# Fitting a nanobody to a helical patch on HigA

How do you cover a patch of greasy side chains while satisfying the charged groups right beside it? That is the problem posed by this largely helical site on a bacterial addiction module antidote protein of the HigA family.

Here is the target: MYSLKRKPTHPGEILKKDFLEPLELTQTALAKELNTTFRTINELMNEKRNISPEMAIKLSRYFGTTVELWLNLQNQYDIHKINAKKSKTLERIKPYCKTHGKAA

And here is our starting nanobody: QVQLQESGGGLVQPGGSLRLSCAASGFTGVFLYESWVRQAPGEGREWVSSIFVRSGATYYADSVKGRFTIARDNVKNTLYLLMDSLKSDDTAVYYCAKTGFSIGSYRLEEYWGQGTQVTVSS

Computed backbone of the complex, before any changes:
Amino acid sequence: MYSLKRKPTHPGEILKKDFLEPLELTQTALAKELNTTFRTINELMNEKRNISPEMAIKLSRYFGTTVELWLNLQNQYDIHKINAKKSKTLERIKPYCKTHGKAA
Amino acid sequence: QVQLQESGGGLVQPGGSLRLSCAASGFTGVFLYESWVRQAPGEGREWVSSIFVRSGATYYADSVKGRFTIARDNVKNTLYLLMDSLKSDDTAVYYCAKTGFSIGSYRLEEYWGQGTQVTVSS
């Protein structure tokens, strides 16, 4: 999942387009069924909030998916965002090297 | 009655390519997301890739990332798996899975095909 060249879709867009719209489920109804607030669902749909592990569990129970489906979508999105920034701080991290061995 | 039919499997040498297809029949409704899952001899099932029908979003298992491509033909409602740079480890029965609703149903259902054999051997 971590070698994508193009921007992966935010999990909130997937939830909106692939679940709510085809199922004709409103954000208000989903918030009620998940025992959460309309604001929480709305922020997720508008890409202002990430899927937390708790939300992933709620979505999996309600829609009958695995928990991993939601967590993997969020991880894919987050990793892409971080890599797209090409942070020099991250690039300076060197792989672990316990010893170089003795010179031959 | 909903039926998924995989095709395109076969015998191929390492480094070769295959394209798997999955067509649905007897389904009237909306598929939400579709997946490929494989099972090697003596192993459990391993998720390979998924695609969300409306958004087109895809994701892949690490073991196939960069080598496999999942795609849909929205007109034919057919799921594909384009497999490149095949390795012996990719030898498995490949299953199509589609999740969706029938017209008139409020229950989300998962449908499976019978699988197609992919064998990668030197």

Every structure and every effect we discuss is computed from a predicted interface, and none is measured. Residues are numbered sequentially along each chain, without an antibody numbering scheme.

At the start, the binder's CDR1 rests Leu32 and Tyr33 against the target's Phe19. CDR2 lies along the target's Ile14, Lys17 and Asp18, and CDR3 reaches its Leu23. Each round makes one mutation in the best design so far, which we call the incumbent.

## 1. F52V

If we make F52V in CDR2, the binder is predicted to bind far worse. Its Phe52 sits among the target's Ile14, Asp18, Phe19, Leu69 and Leu73, a mostly hydrophobic group. With valine, the model finds no reliable placement for the binder. Presumably the short, branched side chain cannot span the space that the ring fills.

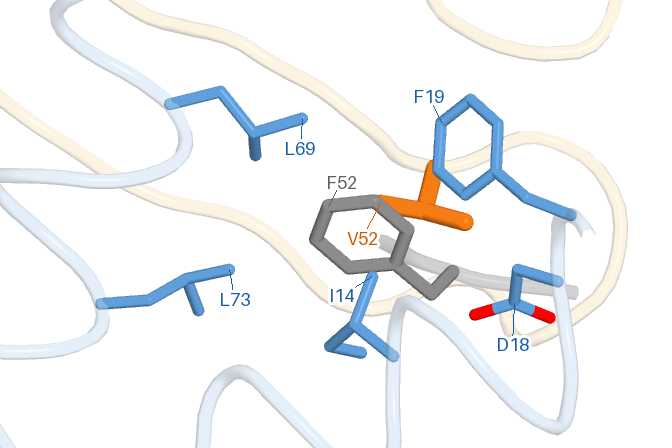
F52V, with the old side chain in gray, the new one in orange, and the target's Ile14, Asp18, Phe19, Leu69 and Leu73 in blue. Only one of the repeated predictions is pictured each time, with dashes for its possible hydrogen bonds; the description keeps to bonds found in a majority of the models.

## 2. Y59F

The Y59F variant, modelled with the target, appears to be a stronger binder. In CDR2, Tyr59 lies against the target's Leu73 and Gln76. Phenylalanine keeps those neighbours and adds Ile14 as the binder shifts position. Losing the hydroxyl plausibly suits this rather nonpolar surface, although the shift may contribute too. Y59F becomes the incumbent.

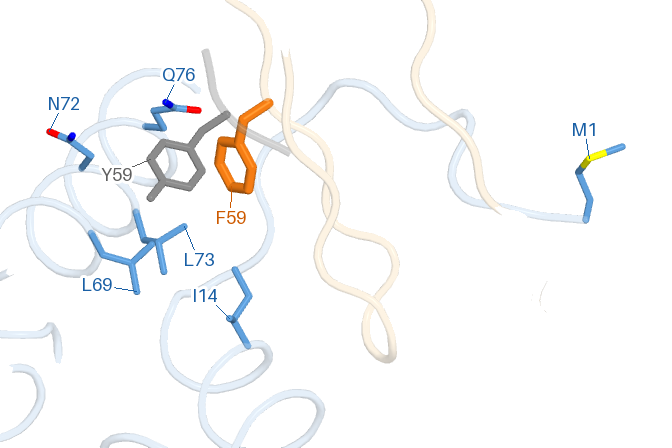
Y59F beside the target's Ile14, Leu69, Asn72, Leu73 and Gln76.

## 3. L108I

L108I, in CDR3, is expected to lower affinity. The incumbent's Leu108 leans on the target's Thr65, whereas isoleucine meets Phe63 instead, and the binder moves. These side chains are isomers, so the likely issue is shape, since isoleucine branches closer to the backbone. We keep leucine.

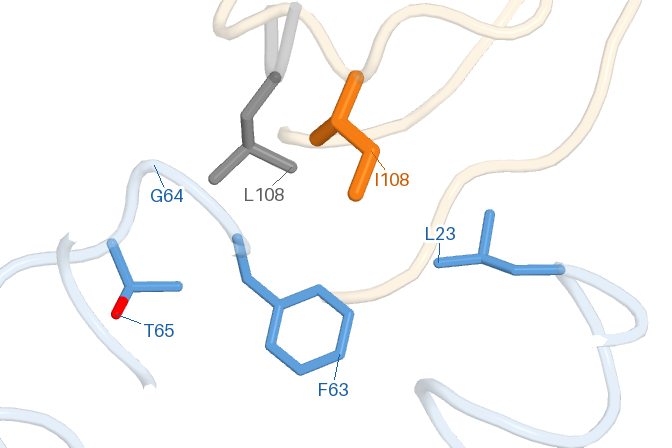
L108I with the target's Leu23, Phe63, Gly64 and Thr65.

## 4. F52L

The F52L complex is predicted to hold together far less tightly than the incumbent's. There, the binder's Phe52 nestles against the target's Ile14, Asp18, Phe19 and Leu73, but with leucine no convincing arrangement emerges. Leucine is thoroughly hydrophobic, which suggests that greasiness alone is not enough here.

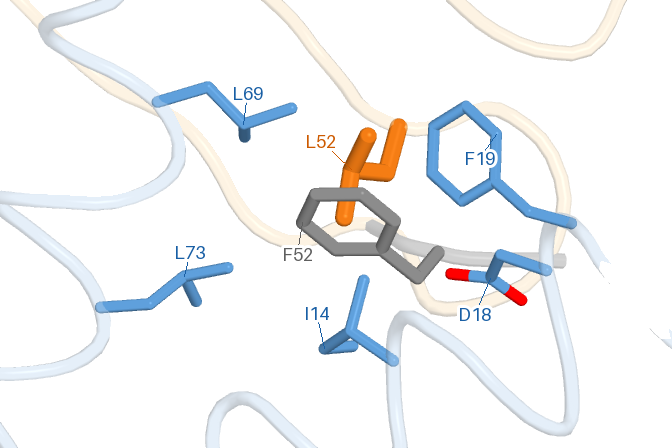
L52 and the phenylalanine it replaces in F52L, among the target's Ile14, Asp18, Phe19 and Leu73.

## 5. F52M

Make F52M, and predicted binding is again far worse. Methionine is long and flexible, and often adapts to hydrophobic hollows. Yet when it replaces the ring beside the target's Ile14, Phe19 and Leu73, the binder cannot be placed with confidence. The missing ingredient may be a broad, rigid face.

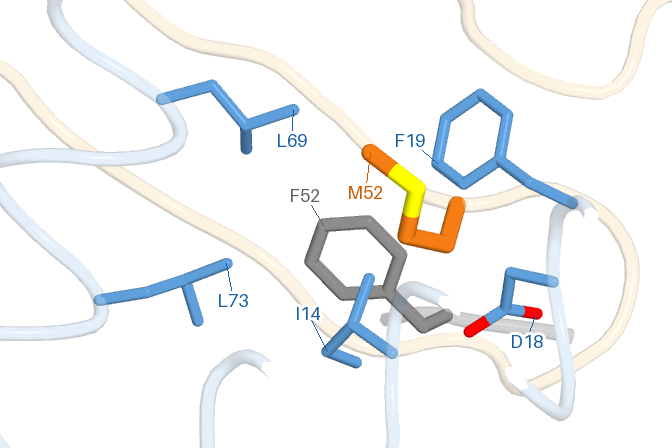
F52M with the target's Ile14, Asp18, Phe19, Leu69 and Leu73.

## 6. S55T

Modelled against the target, the S55T variant looks like a far weaker binder. Ser55, in CDR2, touches the target's Lys17 and hydrogen bonds to Asp18 through both backbone and side chain. Threonine retains a hydroxyl, yet gives no trustworthy complex. Its extra methyl probably crowds this spot or turns the hydroxyl away. Serine stays.

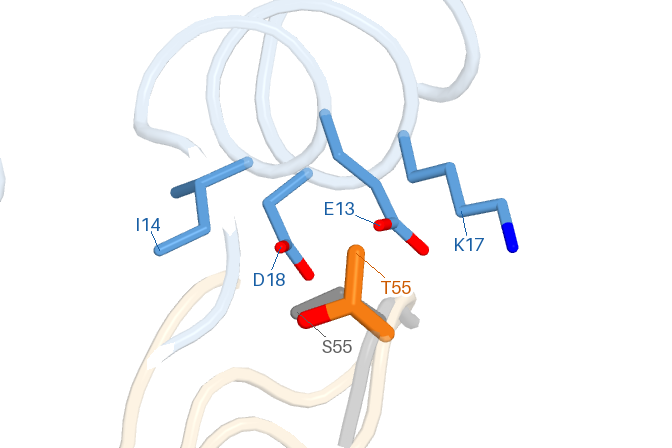
S55T laid onto the incumbent's pose, near the target's Glu13, Ile14, Lys17 and Asp18.

## 7. L108S

We expect L108S to reduce affinity. The binder gives up leucine's contact with the target's Thr65, and Ser108 hydrogen bonds to the target backbone at Phe63 and Gly64. Elsewhere, the binder's Phe101 picks up the target's Phe19 and Phe63, while its Tyr106 reaches the target's Leu25.

Why doesn't all that help? The contacts alone do not tell us. Perhaps the new hydrogen bonds merely replace bonds to water, while useful leucine packing is lost.

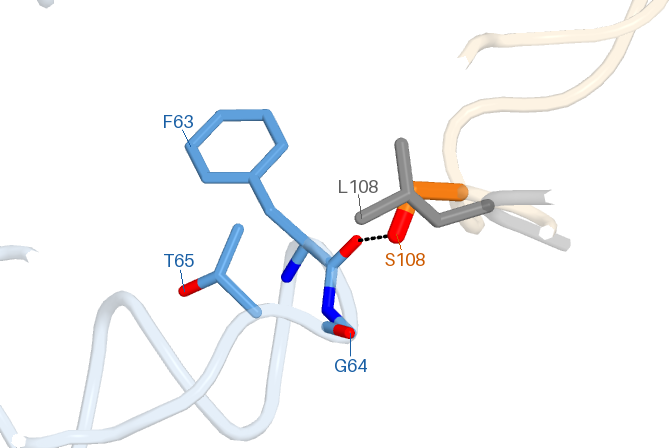
L108S beside the target's Phe63, Gly64 and Thr65.

## 8. F59H

With F59H, the computed complex is less tight than the incumbent's. The binder's Phe59 contacts the target's Ile14, Leu73 and Gln76, and histidine retains only Leu73. A more polar ring seems a poorer match for this surface, in line with what we saw for tyrosine.

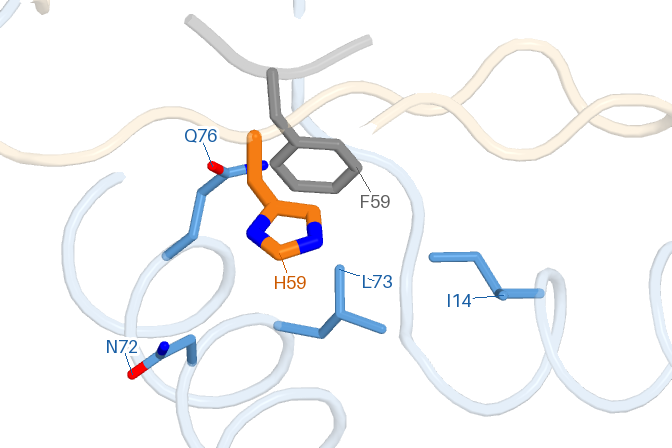
F59H with the target's Ile14, Asn72, Leu73 and Gln76.

## 9. F52R

If we introduce F52R, the binder is predicted to bind far worse. You might imagine arginine pairing with the target's Asp18, but no dependable binding mode appears. The other target residues around the binder's Phe52 are hydrophobic, and burying a charge among them is probably costly.

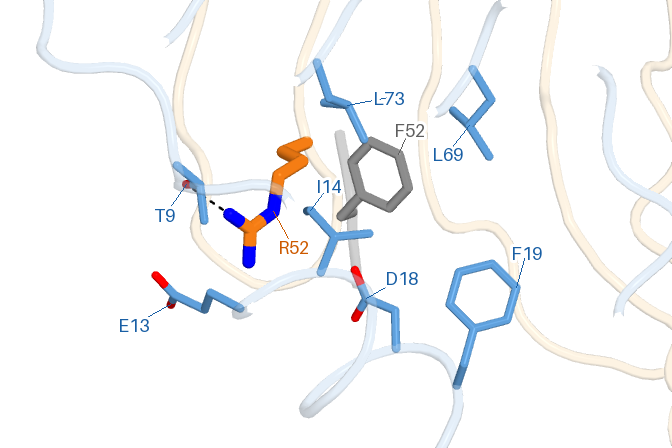
F52R amid target residues including Glu13, Ile14, Asp18, Phe19 and Leu73.

## 10. L108Y

The L108Y variant, in the model, seems a much weaker binder. Where the binder's Leu108 rests on the target's Thr65, tyrosine leaves us without a credible complex to inspect. The ring may be too bulky beside this target loop. Taken with isoleucine and serine, it suggests a preference for leucine's particular size and shape.

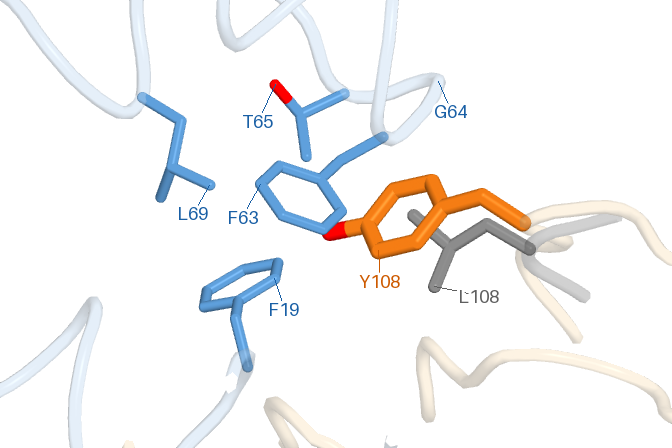
L108Y near the target's Phe19, Phe63, Gly64, Thr65 and Leu69.

## 11. V53W

V53W, in CDR2, is expected to weaken affinity. The backbone of Val53 hydrogen bonds to the target's Asp18, whereas tryptophan only grazes that residue. Next door, the binder's Arg54 loses its salt bridge to the target's Glu21.

The binder's Val30, Phe101 and Leu108 do gain contacts, with the target's Leu23, Phe63 and Gly64 respectively. Apparently these do not repay the damage to the polar network, and the incumbent stands.

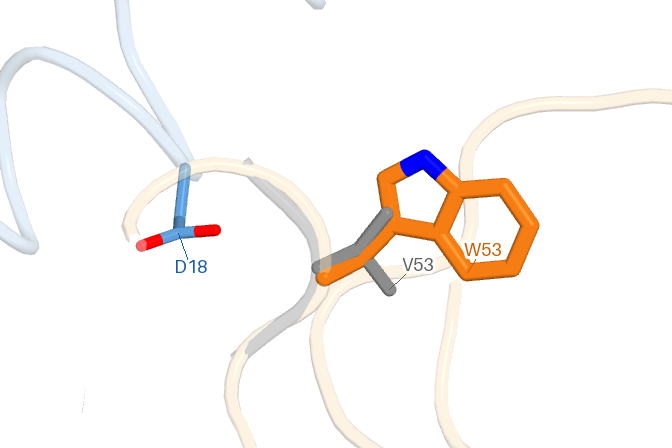
V53W next to the target's Asp18.

## 12. S55K

The S55K complex is predicted to be far looser than the incumbent's. We remove the serine hydroxyl that bonds to the target's Asp18, and the binder's position becomes uncertain. Lysine could complement that acid, but it is long, and the target's Lys17 is close by. Since threonine also fares badly, limited room is the simpler inference.

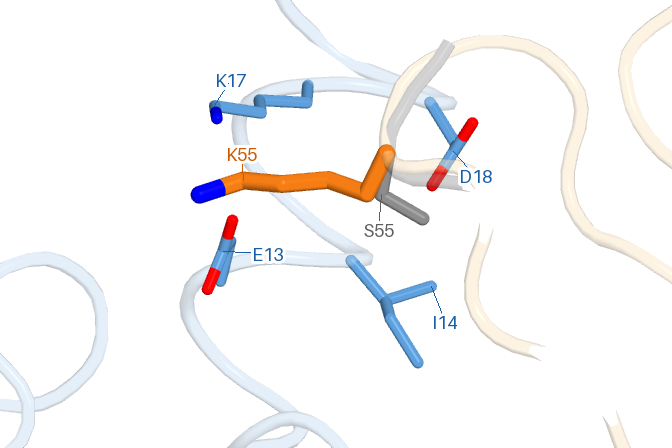
S55K superimposed on the incumbent's pose, with the target's Glu13, Ile14, Lys17 and Asp18.

## 13. F52K

Make F52K, and the modelled binding is far worse. The ring that lies against the target's Ile14, Asp18, Phe19 and Leu73 gives way to a flexible, charged chain, and no clear docking results. Charge may add to the penalty, but the nonpolar replacements suffer too, so the common cause is probably loss of the ring.

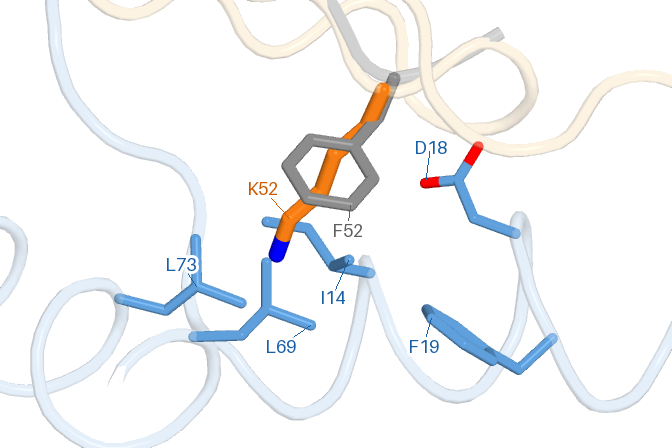
F52K laid onto the incumbent's pose, among the target's Ile14, Asp18, Phe19, Leu69 and Leu73.

## 14. F59D

Modelled in the complex, the F59D variant appears to bind far more weakly. Phenylalanine sits against the target's Ile14, Leu73 and Gln76, while aspartate merely brushes Asn72, Leu73 and Gln76. A short carboxylate likely offers little to the leucine opposite and resists giving up its water.

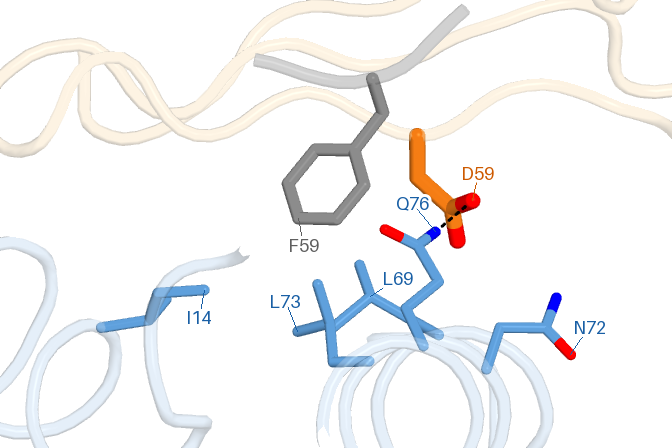
F59D with the target's Ile14, Leu69, Asn72, Leu73 and Gln76.

## 15. F101K

F101K, in CDR3, is expected to raise affinity. Like the phenylalanine before it, Lys101 lies against the target's Leu23. The binder's Leu32 and Leu108 now touch Leu23 as well, which they do not in the incumbent.

One reading is that lysine's hydrocarbon stem preserves the contact while leaving room for those leucines to close in. We see no salt bridge that would let us credit the charge. F101K joins Y59F in the new incumbent.

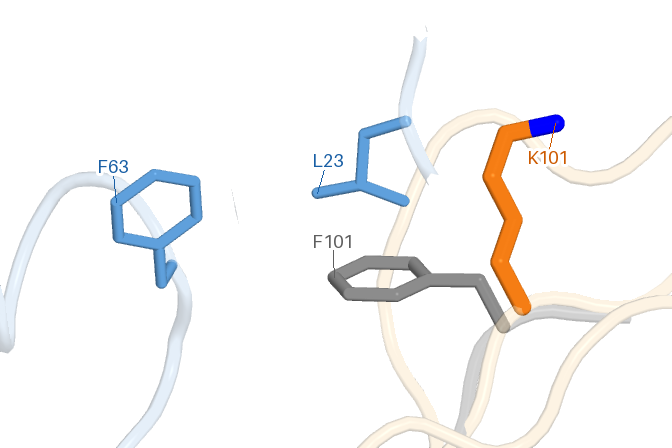
F101K beside the target's Leu23 and Phe63.

## 16. F59L

The F59L complex is predicted to be far tighter than the incumbent's. Leucine keeps the contact with the target's Leu73, gives up the ring's packing against Ile14 and Gln76, and adds Asn72. Meanwhile, the backbone of the binder's Thr58 gains a hydrogen bond to the target's Gln76.

A smaller side chain that is still nonpolar may let that backbone approach. Histidine and aspartate suggest that shrinking alone is insufficient. We carry leucine forward.

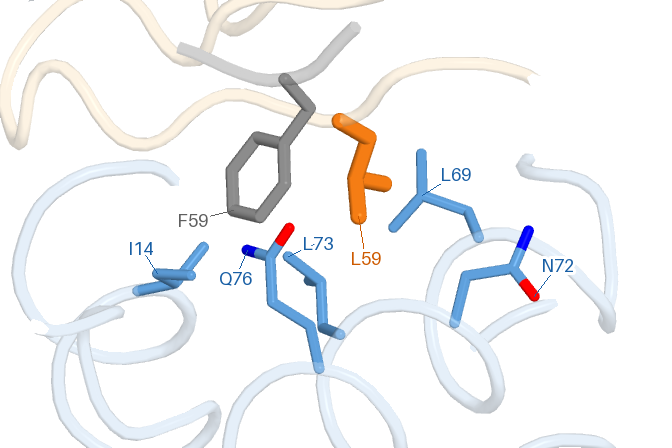
F59L with the target's Ile14, Leu69, Asn72, Leu73 and Gln76.

## What this target wants

The best design overall is Y59L/F101K relative to the start, and its predicted binding is far better, with a confidently modelled interface.

Its sequence is: QVQLQESGGGLVQPGGSLRLSCAASGFTGVFLYESWVRQAPGEGREWVSSIFVRSGATLYADSVKGRFTIARDNVKNTLYLLMDSLKSDDTAVYYCAKTGKSIGSYRLEEYWGQGTQVTVSS

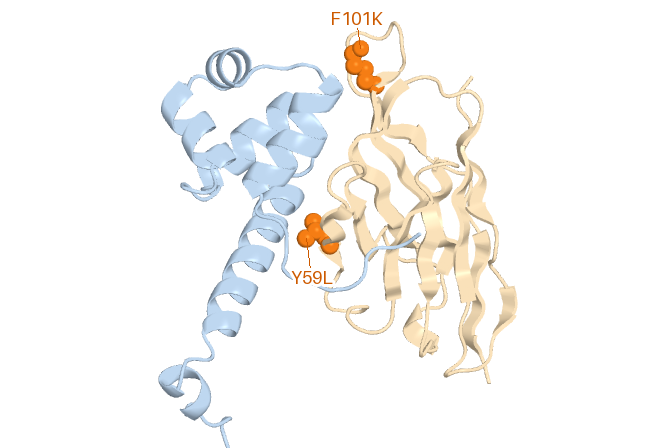
The whole final complex, with the target in pale blue, the binder in pale orange and the Y59L/F101K side chains as orange spheres.

So what should we take away? The predictions favor an interface carried by CDR2, with Phe52 set against the target's Ile14, Phe19, Leu69 and Leu73. Beside that ring, they favor an intact polar network, in which the binder's Val53, Arg54 and small Ser55 hydrogen bond to the target's Asp18, and Arg54 pairs with its Glu21.

At binder position 59, they favor a compact nonpolar side chain, with leucine the best of those tried. In CDR3 they prefer Lys101 and Leu108, which join CDR1's Leu32 around the target's Leu23.

They argue against aliphatic or charged replacements at 52, tryptophan's bulk at 53, larger side chains at 55, polar groups at 59, and departures from leucine's shape at 108. On this surface, the predictions favor a close fit at these positions over extra contacts gathered elsewhere.